Side-chain replacements in a minibinder against a MazG domain protein

The target is a MazG nucleotide pyrophosphohydrolase domain-containing protein from Gammaproteobacteria: MKLKHGPALSQAQEIQKNVAKVGFDFETVEDAYTKLEEELDEFKQALKNQNSNEIQDEFGDCLFSLVNVGRKLGISSESSLLSTIHKFRSRFAFIEEQAIKQQRTLEDMTLSEMDELWNQAKRQLKSGEKPHAIQHEILEK

The starting binder is a helical miniprotein of 63 residues: NEPERLTEEEYEALQWLLKAFGGYGTPGARRLRALLERYERDPDDPEVRAALFEFVRAIFAVQ

The predicted pose of the binder on its target:
């Protein structure tokens, strides 16, 4: 038996692809989304019950259902989440760079100052520019 | 070549699969539920075991 490999979102999406071949697939993305809404309601109920095992289980079910919605849309859940992680890291690196330029540490900054820098990073990185060390081939050192 | 009885892990995986998709009556969910009911009545039915193994392979196959 082949060992499963890869991160959990990729494993979930692979299982969903495989079971679709044997008839386990929603007809529409809207049906898959309705299932996600049901899992979210169960998760809210688990929070009300304050049962930590139930909370953990329902959270996993929510993640699995969201991956399935993504699959129906042609989205790679693993790639999508990694892209978000990369954006976060790039914006946080911008904040760290600004702190160094101001001869400060992150511990010295207020939440308001960090929020403003975060918004500045979003504007700069949305323009398609990445920190020079990462992306800009023409200006690459 | 055909599996004997389902292992506990395989049985639990099929039950979980049915829970994950069963509320919307997909063709696979209807078929699997019927097969599991037959299995519970006669776990030694080779036709039922062969059909159940198709779903087991879908869950555990691959990489």
């Amino acid at each position: 038996m082949k060992l499963k490999h890869g991160p959990a979102l990729s494993q979930a999406q692979e299982i969903q692809k495989n079971v679709a071949k044997v008839g386990f697939d929603f007809e529409t993305v809207e049906d898959a989304y309705t299932k996600l809404e049901e899992e979210l309601d169960e998760f809210k109920q688990a929070l009300k019950n304050q049962n930590s095992n139930e909370i953990q289980d329902e959270f996993g079910d929510c993640l699995f259902s969201l991956v399935n919605v993504g699959r129906k849309l042609g989205i790679s859940s693993e790639s999508s989440l990694l892209s978000t992680i990369h954006k976060f890291r790039s914006r946080f690196a911008f904040i760290e760079e600004q702190a160094i330029k101001q001869q400060r540490t992150l511990e010295d900054m207020t939440l308001s100052e960090m929020d403003e820098l975060w918004n500045q990073a979003k504007r700069q990185l949305k323009s398609g520019e990445k920190p020079h060390a990462i992306q800009h081939e023409i200006l690459e050192k | 070549n055909e599996p004997e009885r389902l292992t506990e892990e395989e049985y639990e995986a099929l039950q979980w699969l049915l829970k994950a998709f069963g509320g919307y009556g997909t063709p696979g969910a209807r078929r699997l539920r019927a097969l599991l009911e037959r299995y519970e009545r006669d776990p030694d039915d080779p036709e039922v075991r062969a059909a159940l193994f198709e779903f087991v392979r879908a869950i555990f196959a691959v990489q």

Nothing here is measured; all structures and outcomes are computed predictions.

The site centres on a target loop running from Gly23 to Phe26, flanked by helices that supply Val19, Val22, Lys35, Phe64 and Asn68. Binder Leu17, Phe21, Ala29, Leu32 and Phe55 gather around target Phe24. To one side, binder Tyr24 lies against the target helix carrying Lys35, and binder Lys19 forms a salt bridge with target Asp61. Each trial modifies the best design so far, called the parent.

Trial 1 puts proline in place of Glu2 and aspartate in place of Gly25, both binder loop residues without a lasting target contact. Introduced into this binder, the pair is predicted to be neutral for binding and is not kept. Neither new residue engages the target. Binder Leu18 picks up target Phe24, while binder Tyr24 gains target Asp31 but loses its hold on Lys35 and its hydrogen bond to Glu38, so gains and losses may cancel.

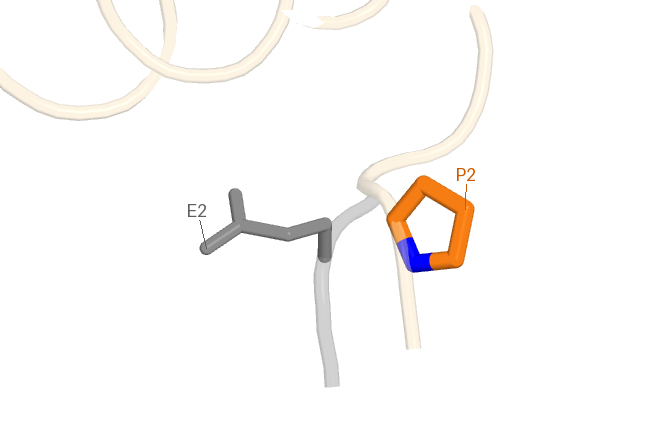
Proline in place of binder Glu2, with the old side chain gray and the new one orange; target residues, blue in close-ups, are too distant to appear. Dashes in these pictures mark polar contacts in a single prediction; the text follows the consensus of the predictions, so the two can differ.

Trial 2 puts tryptophan in place of Phe60, which grazes target Met1 from the binder's third helix. It would seem that this leaves predicted affinity where it was, and the parent stands. The larger ring rests against Met1, and binder Leu18 again reaches target Phe24. Contact with the end of a chain, which is often mobile, may be worth little.

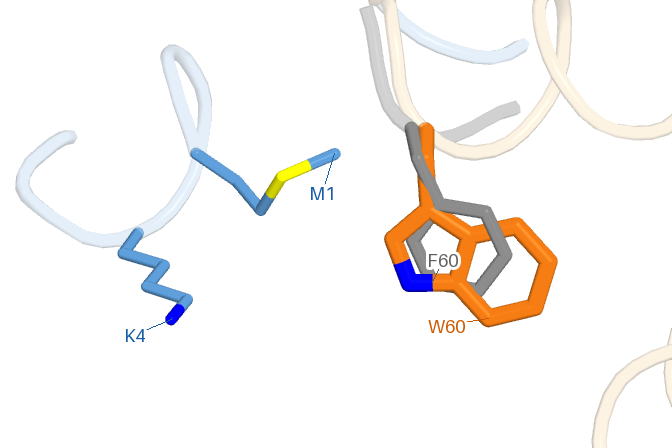
Tryptophan in place of binder Phe60, with target Met1 and Lys4.

Trial 3 tests threonine in place of Ile59, a third-helix residue in only light contact with target Ile15 and Val19. The computed effect on binding, judged against the parent, is a reduction, so isoleucine stays. The variant cannot be placed reliably on the target, leaving no contacts to explain the result. Threonine is more polar and less suited to a helix, and either property could matter.

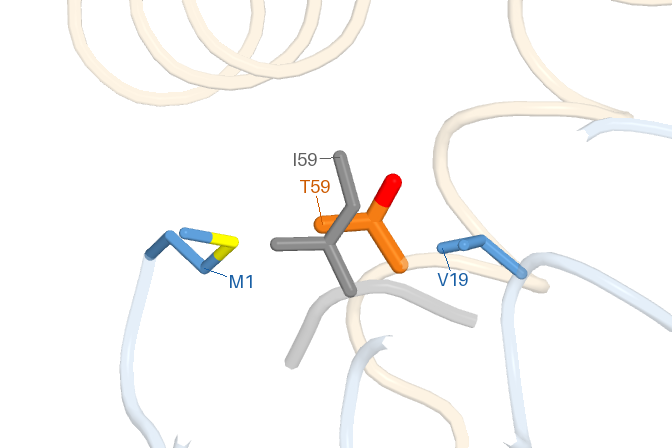
Threonine in place of binder Ile59, with target Met1 and Val19.

Trial 4 puts tyrosine in place of Phe21, which projects from the first helix onto target Val19, Phe24, Phe26 and Asn68. The variant shows better predicted binding and becomes the parent. The ring stays against both target phenylalanines and now makes a hydrogen bond to Asn68, although binder Tyr24 loses its bond to the target Lys35 backbone. The added hydroxyl probably helps by finding a polar partner at the edge of a hydrophobic patch.

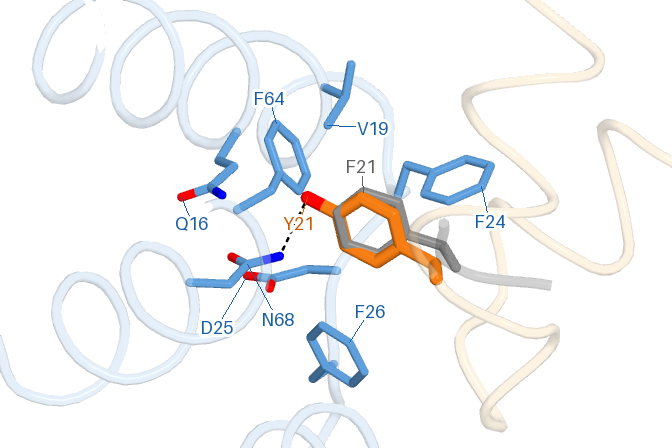
Tyrosine in place of binder Phe21, among target residues including Val19, Phe24, Phe26 and Asn68.

Trial 5 puts methionine in place of Trp16, whose ring leans on target Phe64 from the first helix. My guess from the prediction is that binding is unchanged, and tryptophan is retained. Methionine makes no persistent target contact, which suggests that this particular aromatic pairing contributes little.

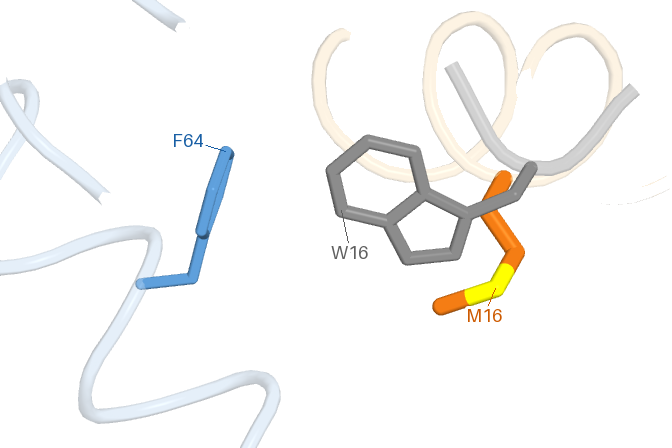
Methionine in place of binder Trp16, with target Phe64.

Trial 6 tests leucine in place of binder Tyr24, a loop residue that covers target Phe26, Asp31, Thr34, Lys35 and Glu38 and hydrogen-bonds to that glutamate. Modelled binding after the replacement is reduced, and leucine is dropped. It sits instead against target Phe24, Asp25 and Phe26, and the backbone hydrogen bond between binder Gly28 and target Gly23 disappears. The shorter side chain apparently cannot span the distance to the target helix and may disturb the loop where it settles.

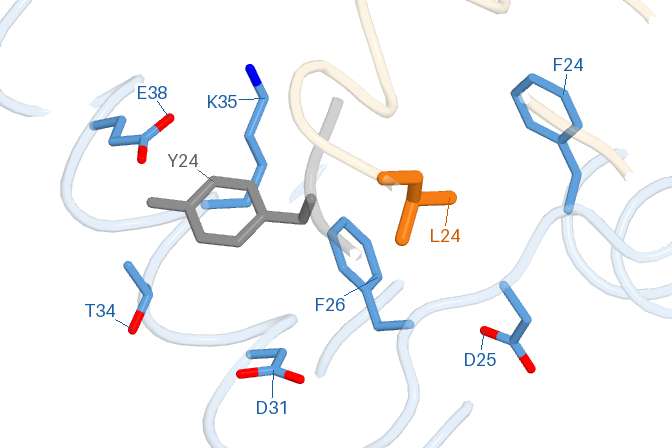
Leucine in place of binder Tyr24, with target Phe24 to Phe26, Asp31, Thr34, Lys35 and Glu38.

Trial 7 combines histidine in place of Ala20, which touches target Phe64 from the first helix, with glycine in place of Ala29, which touches target Phe24 from the second. Together they are a neutral change for predicted binding, and neither is carried forward. Histidine keeps Phe64 and adds packing and a backbone hydrogen bond with target Lys35, whose backbone also regains its bond to binder Tyr24. Glycine almost loses touch with target Phe24. One replacement may offset the other, but the trial cannot separate them.

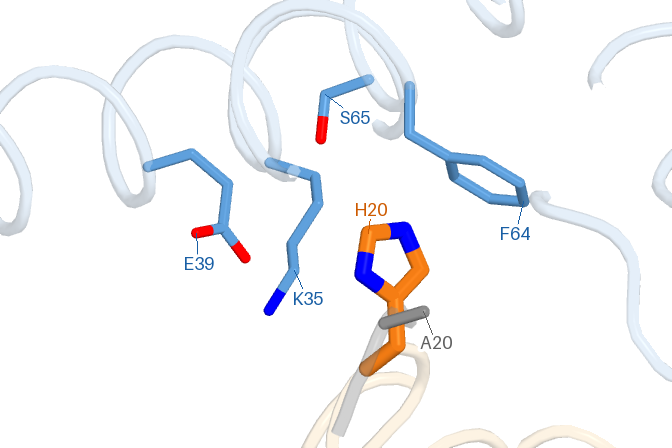
Histidine in place of binder Ala20, with target Lys35, Glu39, Phe64 and Ser65.

Trial 8 puts threonine in place of Leu32, a second-helix residue lying against target Phe24. This appears to leave predicted affinity far lower, and the parent is unchanged. Threonine still touches the same ring, so the contacts alone do not explain the loss. A short, polar, beta-branched residue may cover the ring less well or give the binder's helices less support.

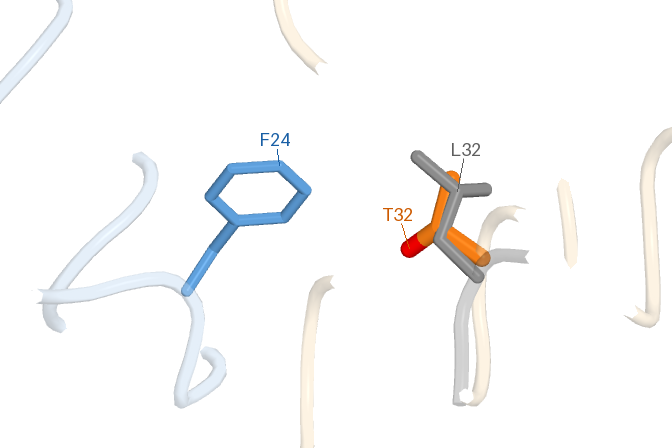
Threonine in place of binder Leu32, with target Phe24.

Trial 9 puts phenylalanine in place of binder Tyr24, removing the hydroxyl from the ring that bridges target Phe26 and the stretch from Asp31 to Glu38. Judged against the parent, the predicted effect on binding is an improvement, and this design takes over. The ring keeps target Phe26, Asp31, Thr34 and Lys35 while giving up Glu38 altogether. Aromatic packing seems to be what counts here, and the hydrogen bond to glutamate may never have repaid the cost of stripping water from both partners.

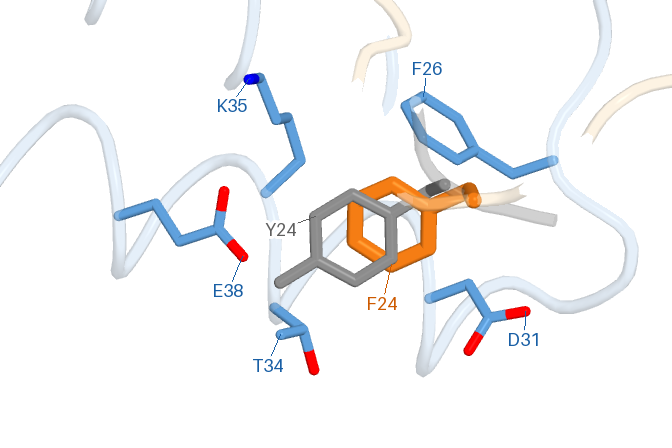
Phenylalanine in place of binder Tyr24, with target Phe26, Asp31, Thr34, Lys35 and Glu38.

Trial 10 tests glycine in place of Ala58, which sits in the third helix against target Asn18 and Val19 and bonds to Asn18 through its backbone. The glycine variant shows poorer computed binding and is set aside. The hydrogen bond survives, but the packing goes, and binder Tyr21 loses target Val19. Gains elsewhere, including a bond from binder Thr26 to the target Asp25 backbone, do not compensate. The alanine methyl probably both fills a small space and steadies the helix.

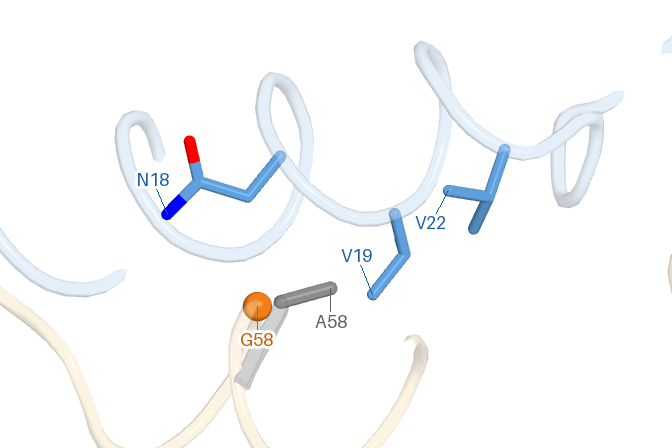
Glycine in place of binder Ala58, with target Asn18, Val19 and Val22.

Trial 11 puts isoleucine in place of both Leu32, the neighbour of target Phe24, and Val62, a tail residue with no stable target contact. I read the prediction as much weaker binding, and neither replacement is kept. Ile32 still meets target Phe24 and Ile62 reaches target Met1, but binder Phe24 loses target Thr34 and Lys35, and binder Tyr21 loses target Val19. Given the threonine result, I suspect beta branching at position 32, although the isoleucine there is not tested alone.

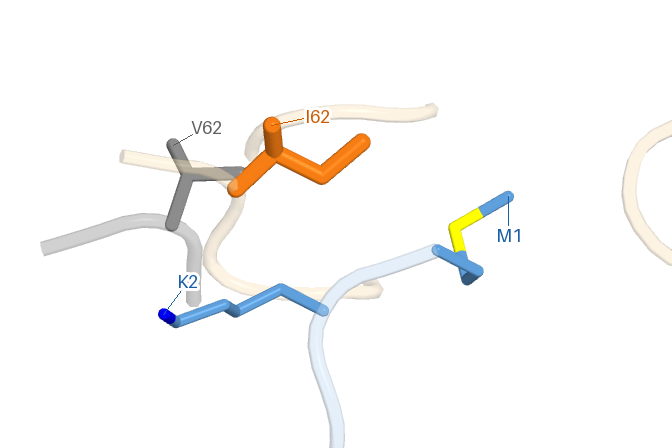
Isoleucine in place of binder Val62, with target Met1 and Lys2.

Trial 12 changes two binder loops, with tyrosine in place of Pro3, which has no regular target partner, and serine in place of Gly22, which just brushes target Lys35. Predicted binding after these replacements is improved, and both enter the parent. Tyr3 makes no lasting contact either, whereas Ser22 hydrogen-bonds to Lys35 through backbone and side chain. Serine is therefore the likelier contributor, though an indirect effect of tyrosine cannot be excluded.

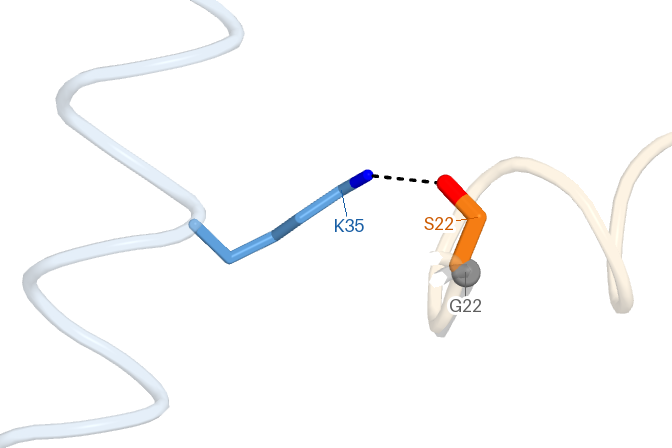
Serine in place of binder Gly22, with target Lys35.

Trial 13 puts tryptophan in place of Tyr21, which in this parent contacts target Val19, Phe24 and Phe26 and hydrogen-bonds to Asn68. In this binder, tryptophan is a large setback for predicted binding, so tyrosine remains. The indole keeps the hydrophobic neighbours and adds target Gln16, Asp25 and Phe64, but the Asn68 bond is gone. The wider contact may reflect crowding in a space better sized for a single ring.

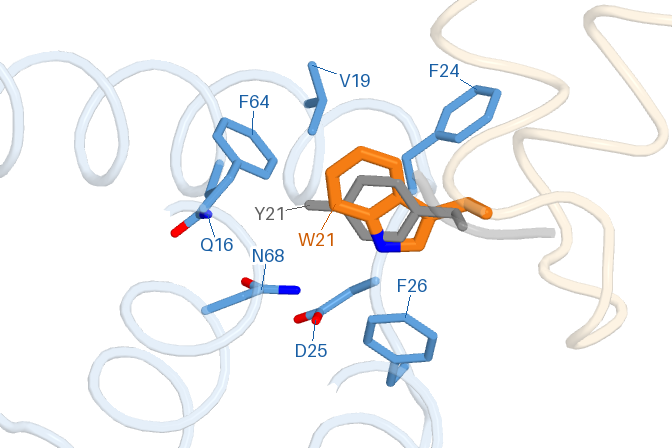
Tryptophan in place of binder Tyr21, with target Gln16, Val19, Phe24 to Phe26, Phe64 and Asn68.

Trial 14 pairs the same tryptophan in place of Tyr21 with tyrosine in place of Phe55, a third-helix residue touching target Val22 and Phe24. The combination would seem to leave modelled affinity far lower, and it is discarded. Tyr55 keeps the old partners, Trp21 again lacks the bond to target Asn68, and binder Leu18 comes off target Phe24. Tryptophan could account for the loss by itself, so we learn only that Tyr55 does not rescue it.

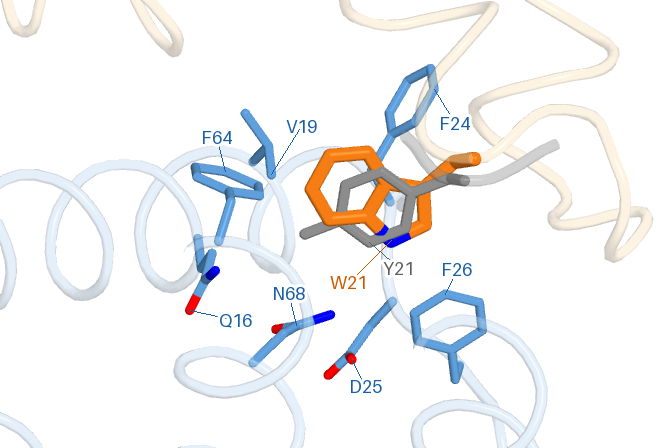
Tryptophan in place of binder Tyr21 in the paired variant, among target residues including Val19, Phe24, Phe26, Phe64 and Asn68.

Trial 15 tests threonine in place of Gly28, where the backbone of the second helix hydrogen-bonds to that of target Gly23. Against the parent, the expected effect on binding is a large reduction, and glycine stays. Threonine presses on target Gly23 and Phe24 and makes its own bond to the Gly23 backbone, replacing the direct link between main chains. Binder Tyr21 also trades target Val19 for Asp25. A side chain here probably obstructs the close approach that glycine allows.

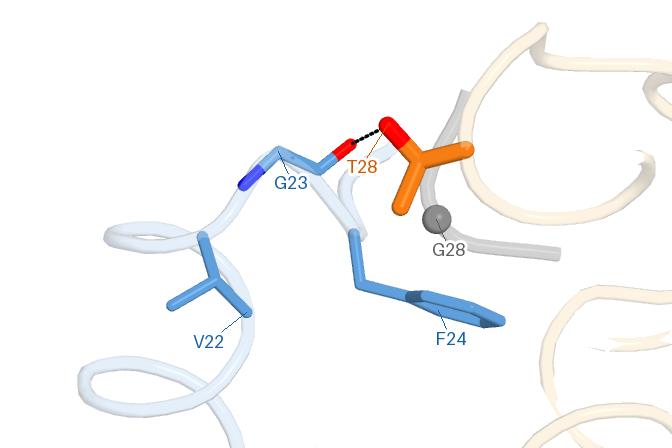
Threonine in place of binder Gly28, with target Val22, Gly23 and Phe24.

Trial 16 puts phenylalanine in place of Leu17, which rests on target Val19 and Phe24 from the first helix. My reading is that this greatly weakens predicted binding, so leucine is retained. The ring additionally reaches target Ile15 and Phe64, but binder Leu18 loses target Phe24 and binder Ser22 no longer bonds to target Lys35. The extra bulk may lever the first helix and the following loop out of position.

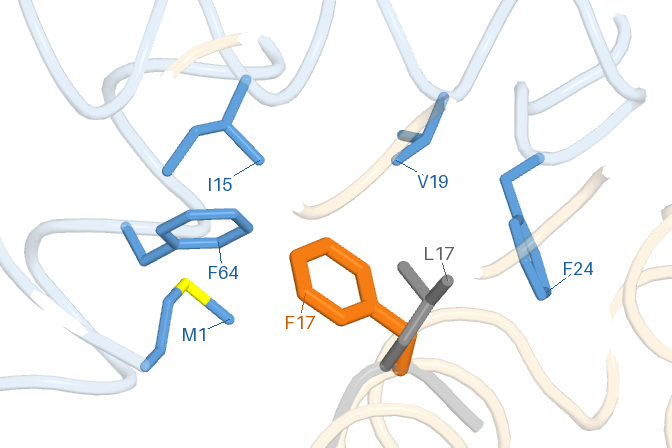
Phenylalanine in place of binder Leu17, with target Met1, Ile15, Val19, Phe24 and Phe64.

The best design overall comes from trial 12 and carries Tyr3, Tyr21, Ser22 and Phe24: NEYERLTEEEYEALQWLLKAYSGFGTPGARRLRALLERYERDPDDPEVRAALFEFVRAIFAVQ

It is predicted to bind far better than the starting design, and its interface is modelled with confidence.

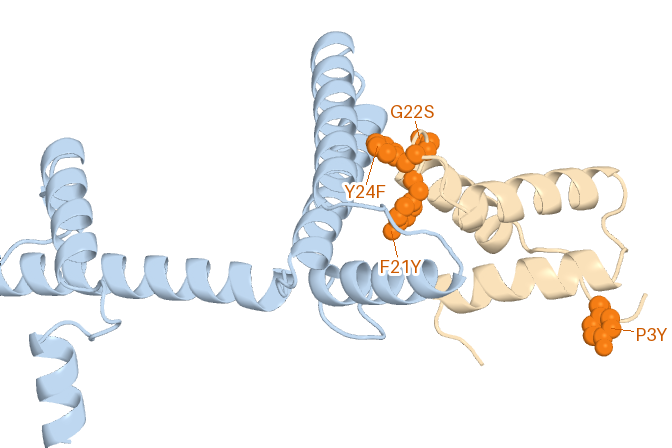
The whole final complex, with the target pale blue, the binder pale orange and the side chains that differ from the start as orange spheres.

The predictions favor a binder that surrounds target Phe24 and the nearby Val19 and Val22 with closely fitted hydrophobic side chains, notably leucines at binder positions 17 and 32 and alanine at 58. Binder Leu18, Ala29 and Phe55 complete that surface, though none is tested alone, and isoleucine is preferred to threonine at 59. Target Phe26 is best served by tyrosine at binder position 21, where the hydroxyl reaches target Asn68, and phenylalanine at 24, where the design does better without a hydroxyl. Glycine at 28 lets the two backbones meet. Serine at 22 offers hydrogen bonds to target Lys35, although its benefit is seen only alongside Tyr3. Binder Lys19 pairs with target Glu42, Glu58 and Asp61 but is never varied.

The predictions argue against larger rings at binder positions 17 and 21, threonine at 28, leucine at 24, glycine at 58 and, probably, beta branching at 32. On this target, a side chain that touches more residues can still fare much worse, particularly when it displaces the hydrogen bonds to target Gly23, Lys35 or Asn68.